# A nanobody against a probable Fe(2+)-trafficking protein

The surface this nanobody covers, on a probable Fe(2+)-trafficking protein from Francisella tularensis subsp. holarctica, joins a proline-rich loop to neighbouring helices bearing both hydrophobic and charged side chains.

Target sequence: MTKVFCKKYHQELDAIPFQPLPGELGKKIHNEISNKAWQAWLAHQTILINEYRLNLIEPKAKEFLKEEMYKFLFEGKEEKPEQFSEI

Starting nanobody: QVQLVESGGGLVQAGGSLRLSCAASGATSSLYVMTWFRQAPGKEREFVAAVEVEDGSTTYLPSVKGRFTISRDNAKNTVYLQMSSLKPEDTAVYYCGGIEVLDRDFIVVRQYWGQGTQVTVSS

Here is the predicted structure of the unmutated complex.
């Protein structure tokens, strides 16, 4: 299993097995984000779409998701786990 | 929306070969990658192979590289997994997967899974 030093979890974890998105952002995510973090983002994306009832044709909804993805993957060190575990 | 249907699984002796197929239907024009994953009893789902739709680039699990070949027939929207030199360790349910990128600038992604096809390799 290929390993990557995950920027979200700050430890060496299994890499995403293939480039998850096209382009330079996809390469960055592939090199810097673990498969665990990527799968967590995909689940979170689904929650955001449903919770905010996002219309994916609208540019504002897409921009919101892109910003949330970047925060989730690369700015998560500042997150408080309790906020996501209060289920 | 995309529907994925696998076929071609079965029972085969060690050293044998099988060809799995996965037909994609529906709104397939935004598919970025088609994949095969597998899950053996009591184990987590494991990546096997991927092919990028536009340029045909492939990626393989190291333990199957050289034995398995993923390919795609663009005209039929079908992906194949040609498996050869099969081992008992390859026994698993094989799942076809698809990744759709709805907008490259805004990074909206959907994942799709088929129902799976059983591959059993006897010793």
């Amino acid at each position: 299993m290929t390993k990557v030093f995950c920027k979200k979890y700050h430890q060496e974890l299994d890499a995403i097995p293939f480039q998850p998105l096209p382009g330079e952002l996809g390469k960055k995510i592939h090199n810097e984000i673990s498969n665990k973090a990527w799968q967590a983002w995909l689940a979170h994306q689904t929650i955001l779409i449903n919770e905010y009832r996002l219309n994916l044709i609208e540019p504002k909804a897409k921009e919101f998701l892109k910003e949330e993805m970047y925060k989730f993957l690369f700015e998560g060190k500042e997150e408080k786990p309790e906020q996501f575990s209060e289920i | 929306q995309v529907q994925l249907v696998e076929s071609g699984g079965g029972l085969v002796q060690a050293g044998g070969s099988l060809r799995l197929s996965c037909a994609a239907s529906g709104a397939t024009s935004s598919l970025y990658v088609m994949t095969w994953f597998r899950q053996a009893p009591g184990k987590e789902r494991e990546f096997v192979a991927a092919v990028e739709v536009e340029d045909g680039s492939t990626t393989y699990l190291p333990s199957v590289k050289g034995r398995f070949t993923i390919s795609r027939d663009n005209a039929k929207n079908t992906v194949y997994l040609q498996m050869s030199s099969l081992k008992p360790e390859d026994t698993a349910v094989y799942y076809c997967g698809g990744i759709e990128v709805l907008d490259r600038d805004f990074i909206v992604v959907r994942q799709y899974w088929g129902q799976g096809t059983q591959v059993t390799v006897s010793s």

Every structure here is modelled, and every verdict on binding is a prediction drawn from those models, not a measurement. Numbering runs sequentially along each chain, without an antibody scheme.

At the start, binder residues Val33, Thr35, Phe47, Ala50 and Ile99 surround target Phe18, while binder Tyr32 lies along the target's loop from Gln19 to Pro22. The nanobody's third binding loop, CDR3, reaches across to the helices. Each trial makes two swaps in the parent sequence, the best design so far, so neither swap can be judged alone.

## CDR2 and the path of CDR3

Trial 1 puts threonine in place of Asp55 and asparagine in place of Thr59. The predicted hold on the target is tighter. Position 55 has no steady contact with either side chain. Thr59 only grazes target Pro17 and Phe18, whereas asparagine rests against Phe18, plausibly covering more of its ring. Both swaps enter the parent sequence.

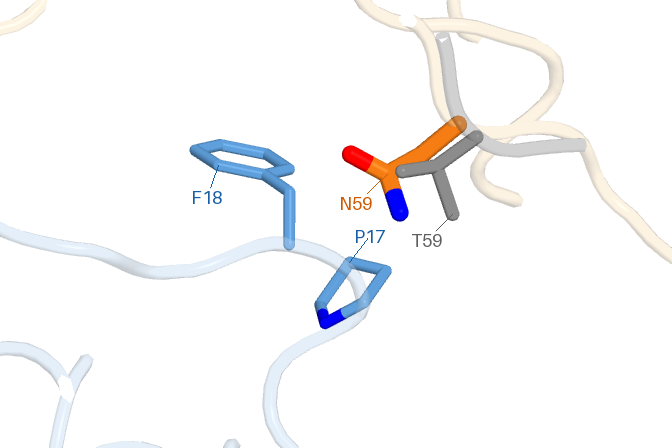
Asparagine in place of Thr59 near target Pro17 and Phe18, with the old side chain gray, the new one orange and the target's residues blue. Only one of the repeated predictions is pictured each time, with dashes for its possible hydrogen bonds; a bond that most other predictions lack is treated as absent in the text.

For trial 2, with glycine in place of Asp105 and leucine in place of Val109, we expect much stronger binding than the parent's. The pose shifts. Val109 lay against target Leu21, Trp38 and Leu42 and hydrogen-bonded through its backbone to Gln45, but leucine merely brushes Leu56. Binder Val108 now holds Leu42 and Gln45 instead.

Position 105 moves from the edge of target Lys66 to the edge of Leu21 and Pro22, and binder Phe106 gains Leu65, Lys66 and Met69. Glycine's backbone freedom may let CDR3 settle this way. Both swaps are carried forward.

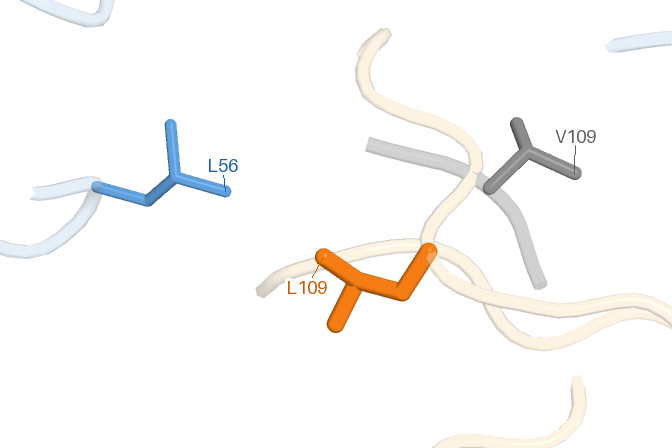
Leucine in place of Val109 near target Leu56, with the old binder laid onto the new pose.

## The target's loop and the helices beside it

Trial 3 has asparagine in place of Tyr32 and alanine in place of Ile107, and predicted engagement is greatly reduced. Tyrosine covers target Gln19 through Pro22 and hydrogen-bonds to the backbone of Gln19 and Leu21, while asparagine keeps no steady contact. In a different pose, position 107 leaves target Leu56, Lys62 and Leu65 for Leu21, Met69 and a backbone hydrogen bond to Gln45. Shrinking both side chains probably sacrifices too much packing.

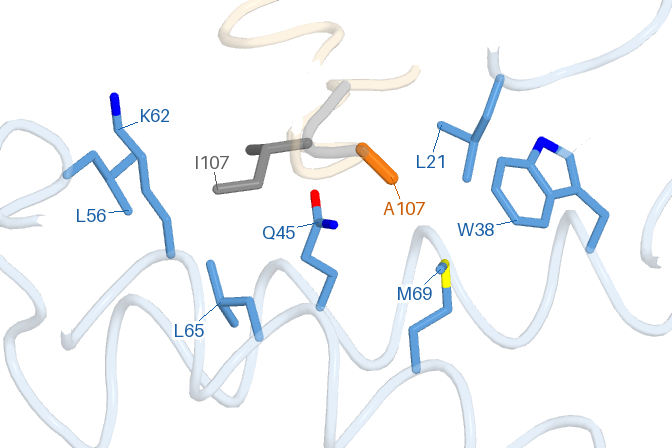
Alanine in place of Ile107, with target Leu21, Gln45, Leu56, Lys62, Leu65 and Met69.

In trial 4, the variant with tyrosine in place of Glu52 and valine in place of Phe106 is predicted to associate about as readily as the parent. Glutamate scarcely reaches target Gln19, but tyrosine lies against it and hydrogen-bonds to its backbone. Valine keeps target Lys66 and Met69, trading Lys62 and Leu65 for Leu21, and binder Asn59 loses Phe18. Gains and losses may cancel, and the parent sequence stays.

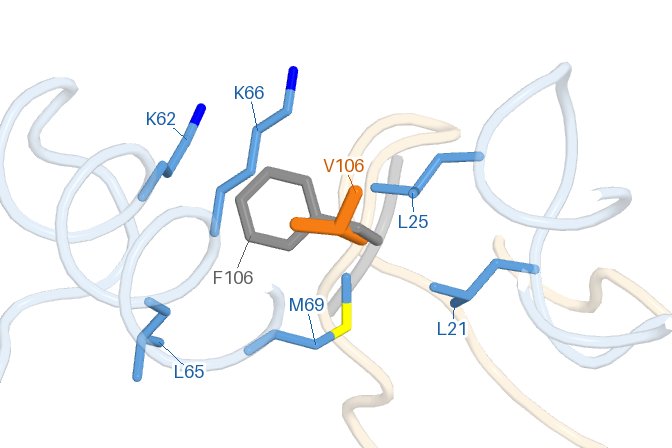
Valine in place of Phe106, with target Leu21, Lys62, Leu65, Lys66 and Met69.

For trial 5, the model estimates that lysine in place of Glu52 and glycine in place of Leu102 sharply diminish binding. Position 52 remains marginal to target Gln19, and position 102 loses its faint touch on Leu56 and Lys62. Despite gains elsewhere in CDR3, binder Phe106 lets go of target Lys62, Leu65 and Met69. Another glycine may leave CDR3 too flexible.

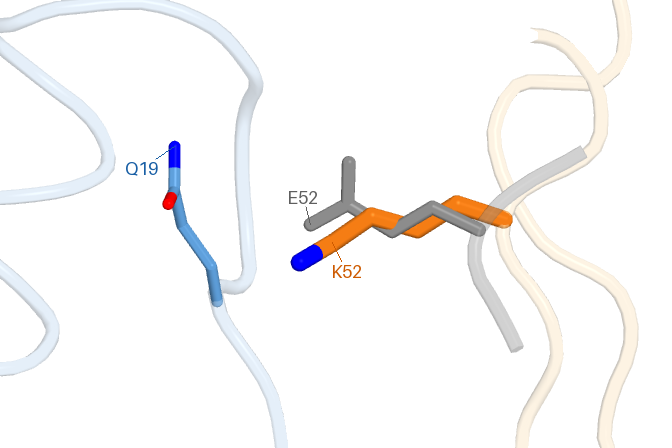
Lysine in place of Glu52, beside target Gln19.

With alanine in place of Val33 and proline in place of Val108, trial 6 would probably bind far less well. Alanine still meets target Phe18. Proline keeps Leu42 and the backbone bond to Gln45, and adds Leu21 and Trp38. However, binder Tyr32 loses its hydrogen bond to target Leu21, and binder Phe106 loses Lys62 and Leu65. These distant losses may outweigh the local gains.

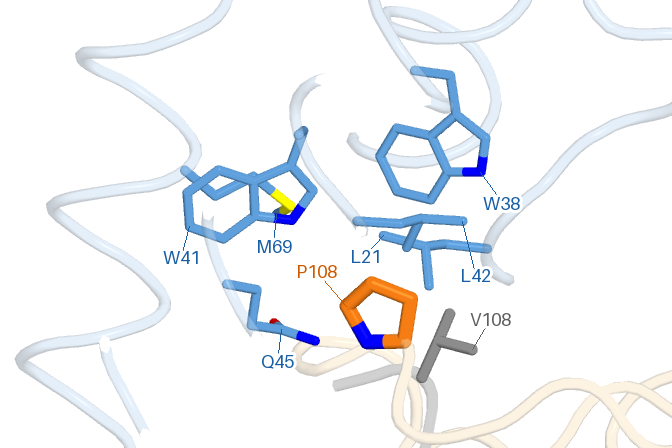
Proline in place of Val108, with target Leu21, Trp38, Leu42 and Gln45.

Trial 7 brings arginine in place of Glu52 and tyrosine in place of Phe106. The predicted hold is looser. The pose shifts, with arginine reaching target Phe18 and tyrosine lying on Leu21 and Pro22, away from the helix that phenylalanine covered. Binder Tyr32 exchanges its hydrogen bonds to target Gln19 and Leu21 for one to the Pro20 backbone. The new arrangement apparently does not repay what is lost.

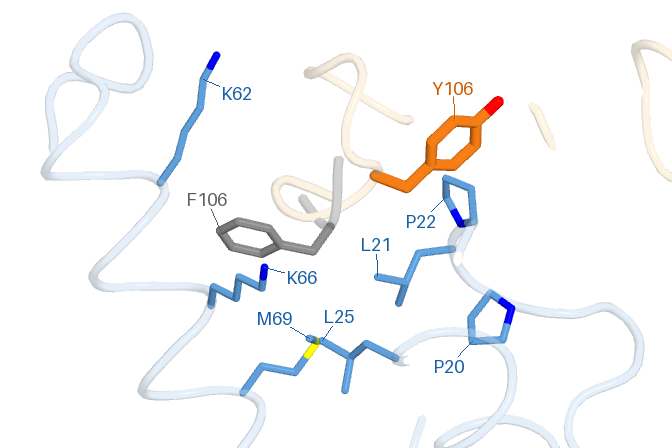
Tyrosine in place of Phe106, with target Leu21, Pro22, Lys62, Lys66 and Met69.

For trial 8, with glutamine in place of Ala50 and phenylalanine in place of Leu102, we expect much weaker binding. In the parent, Ala50 sits against target Phe18 and Leu102 skims Leu56 and Lys62. The variant cannot be placed reliably, so crowding of Phe18 by the longer, polar glutamine is only a guess.

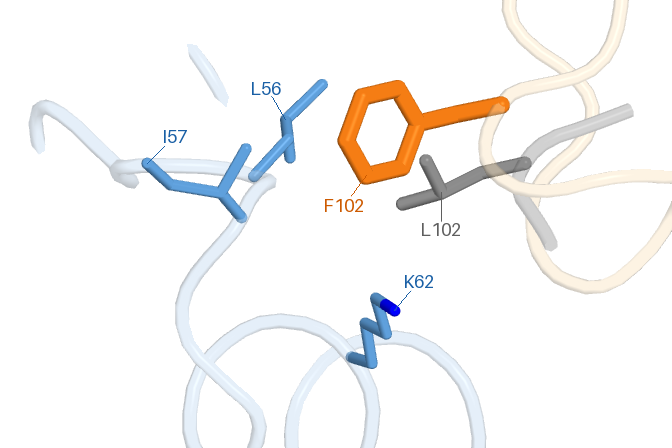
Phenylalanine in place of Leu102, with target Leu56, Ile57 and Lys62.

## The tip of CDR3 and its flanks

Trial 9 has phenylalanine in place of Gly105 and leucine in place of Phe106, and predicted engagement falls steeply. Position 105 moves from the fringe of target Leu21 and Pro22 onto Lys62 and Glu63, while position 106 leaves that helix for Pro22 and Leu25. The salt bridge from binder Asp103 to target Lys62 disappears. Moving the ring one position along seems to turn the tip of CDR3 unfavorably.

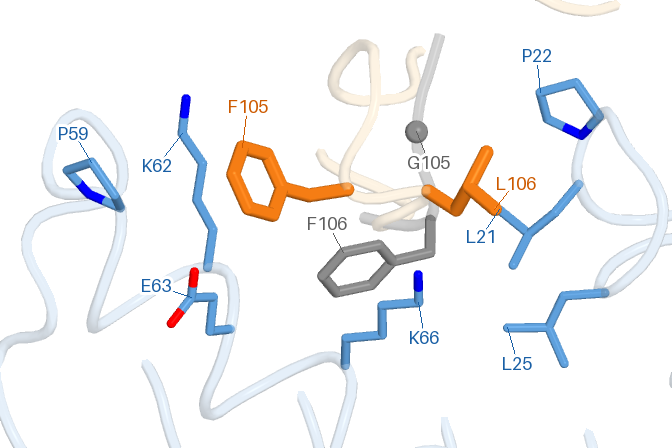
Phenylalanine in place of Gly105 and leucine in place of Phe106, with target Pro22, Leu25, Lys62 and Glu63.

In trial 10, the variant with leucine in place of Ile99 and serine in place of Gly105 is predicted to associate far less readily. The parent's Ile99 touches target Phe18, and its Gly105 lies just within reach of Leu21 and Pro22. No dependable pose emerges for the variant, so contacts cannot explain why such modest swaps cost so much.

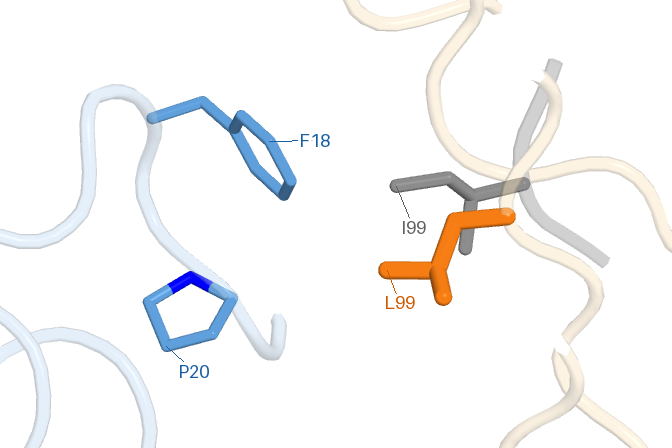
Leucine in place of Ile99, with target Phe18 and Pro20.

For trial 11, the model estimates that tyrosine in place of Asp103 and valine in place of Arg104 greatly diminish binding. Tyrosine leans on target Lys62 but lacks the charge for aspartate's salt bridge. Position 104 only grazes target Pro22, before and after. Binder Phe106 also loses Lys62, Leu65 and Met69, so both charge pairing and packing may contribute.

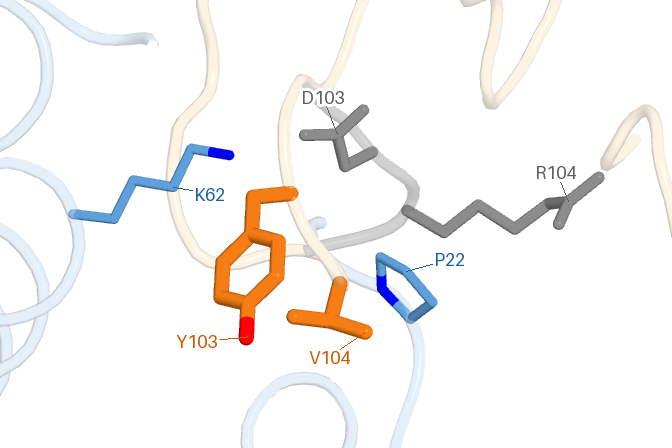
Tyrosine in place of Asp103 and valine in place of Arg104, with target Pro22 and Lys62.

With alanine in place of Gly105 and threonine in place of Ile107, trial 12 would probably see binding compromised. The pose shifts, and alanine finds no steady partner. Threonine meets target Lys66 instead of Leu56, Lys62 and Leu65, and binder Phe106 gives up Lys62 and Leu65 while gaining Pro22. A smaller, polar side chain at 107 may suit the target's leucines poorly.

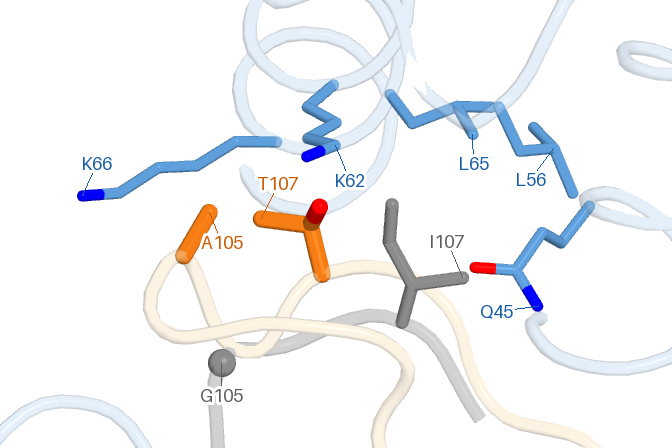
Alanine in place of Gly105 and threonine in place of Ile107, with target Leu56, Lys62, Leu65 and Lys66.

Trial 13 puts tyrosine in place of Val108 and isoleucine in place of Gln111. The predicted hold is far looser. In the parent, Val108 sits on target Leu42 with its backbone bonded to Gln45, and Gln111 hardly reaches Leu42. Tyrosine may be too bulky here, but the variant's placement is too uncertain to tell.

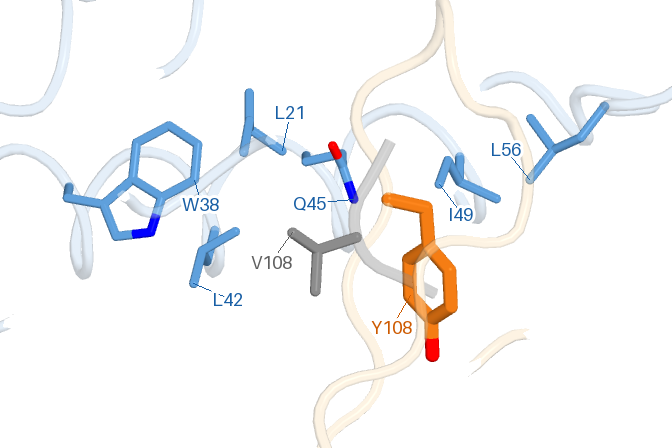
Tyrosine in place of Val108, with target Trp38, Leu42 and Gln45, the variant laid onto the parent's pose.

## Around target Phe18, Pro22 and Lys62

For trial 14, with serine in place of Asn59 and proline in place of Ile107, we expect weaker binding. Serine only skims target Pro17 and Phe18, much as the original threonine did. Proline keeps target Leu65 but loses Leu56 and Lys62. Both side chains seem too short to preserve the parent's packing.

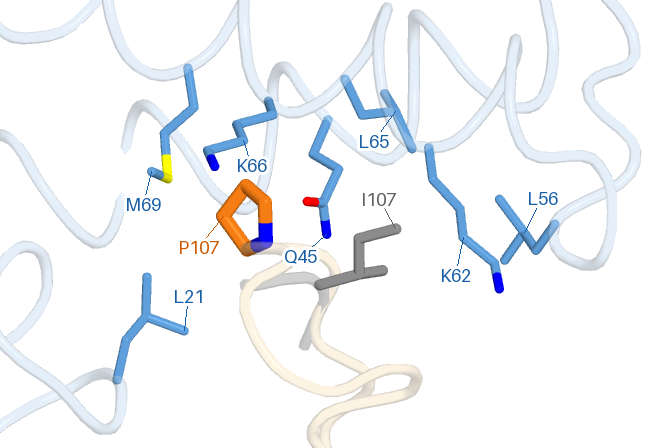
Proline in place of Ile107, with target Leu56, Lys62 and Leu65.

Trial 15 has phenylalanine in place of Ile99 and lysine in place of Gly105, and predicted engagement is much reduced. Position 99 still meets target Phe18, and lysine makes only glancing contact with Leu21, Pro22 and Leu25. Binder Asn59 loses Phe18, and binder Phe106 loses Leu65 and Met69. The added bulk may displace other binder residues while contributing little itself.

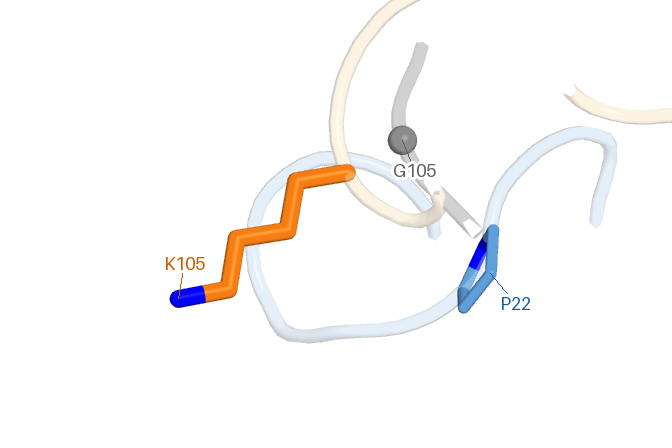
Lysine in place of Gly105, beside target Pro22.

In trial 16, the variant with tryptophan in place of Tyr32 and valine in place of Gly105 is predicted to associate less readily. Tryptophan retains much of tyrosine's footprint but loses target Pro20 and the hydrogen bond to Leu21. Valine reaches target Lys62, while binder Asp103 loses its salt bridge there and binder Phe106 loses Lys62 and Leu65. Either disturbance could explain the result.

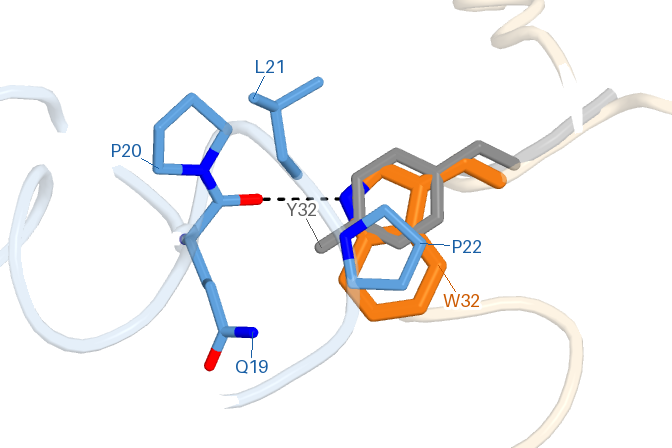
Tryptophan in place of Tyr32, with target Gln19, Pro20, Leu21 and Pro22.

For trial 17, the model estimates that serine in place of Leu102 and arginine in place of Phe106 boost binding. Serine stays peripheral, just touching target Lys62. Arginine gives up phenylalanine's packing on Lys62, Leu65 and Met69 but forms a salt bridge with target Glu63. It still lies against Lys66, despite their like charges.

Binder Val101, Ile107 and Val108 gain target Pro22, Lys66 and Trp38, respectively. Those same gains accompany a large predicted loss in trial 5, so the new salt bridge is a likelier explanation, though serine may contribute. Both swaps are kept.

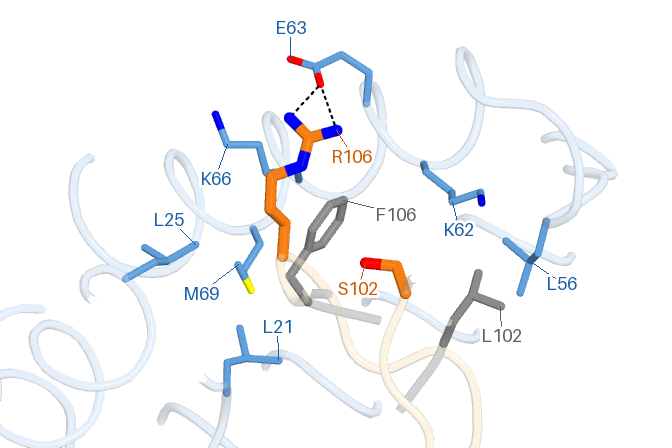
Serine in place of Leu102 and arginine in place of Phe106, with target Leu56, Lys62, Glu63 and Lys66.

## The assembled interface

The best design overall comes from trial 17 and carries Thr55, Asn59, Ser102, Gly105, Arg106 and Leu109. Its interface is modelled with confidence, and it is predicted to bind far better than the starting nanobody.

Final sequence: QVQLVESGGGLVQAGGSLRLSCAASGATSSLYVMTWFRQAPGKEREFVAAVEVETGSTNYLPSVKGRFTISRDNAKNTVYLQMSSLKPEDTAVYYCGGIEVSDRGRIVLRQYWGQGTQVTVSS

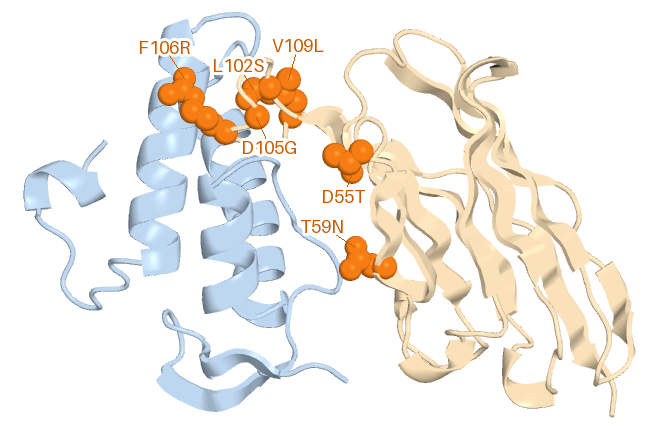
The whole final complex, with the target pale blue, the binder pale orange and the side chains that differ from the start as orange spheres.

## What this target wants from a binder

At the target's loop, the predictions favor enclosing Phe18 with binder Val33, Thr35, Phe47, Ala50, Asn59 and Ile99. They also favor tyrosine at binder position 32, whose ring covers target Pro20 to Pro22 and which hydrogen-bonds to the loop's backbone.

On the helices, they favor branched hydrophobic side chains: binder Ile107 against target Lys62, Leu65 and Lys66, and binder Val108 against Trp38 and Leu42, its backbone bonded to Gln45. They also favor complementary charges, with binder Asp103 facing target Lys62 and binder Arg106 facing Glu63. Glycine is preferred at binder position 105, where every replacement tried belongs to a variant with weaker predicted binding.

Because the swaps come in pairs, the cautions are tentative. The predictions argue against shrinking binder position 107, adding bulk at 50 or 108, removing the charge at 103, and gaining local contacts at the cost of Tyr32's hydrogen bonds or the seating of CDR3.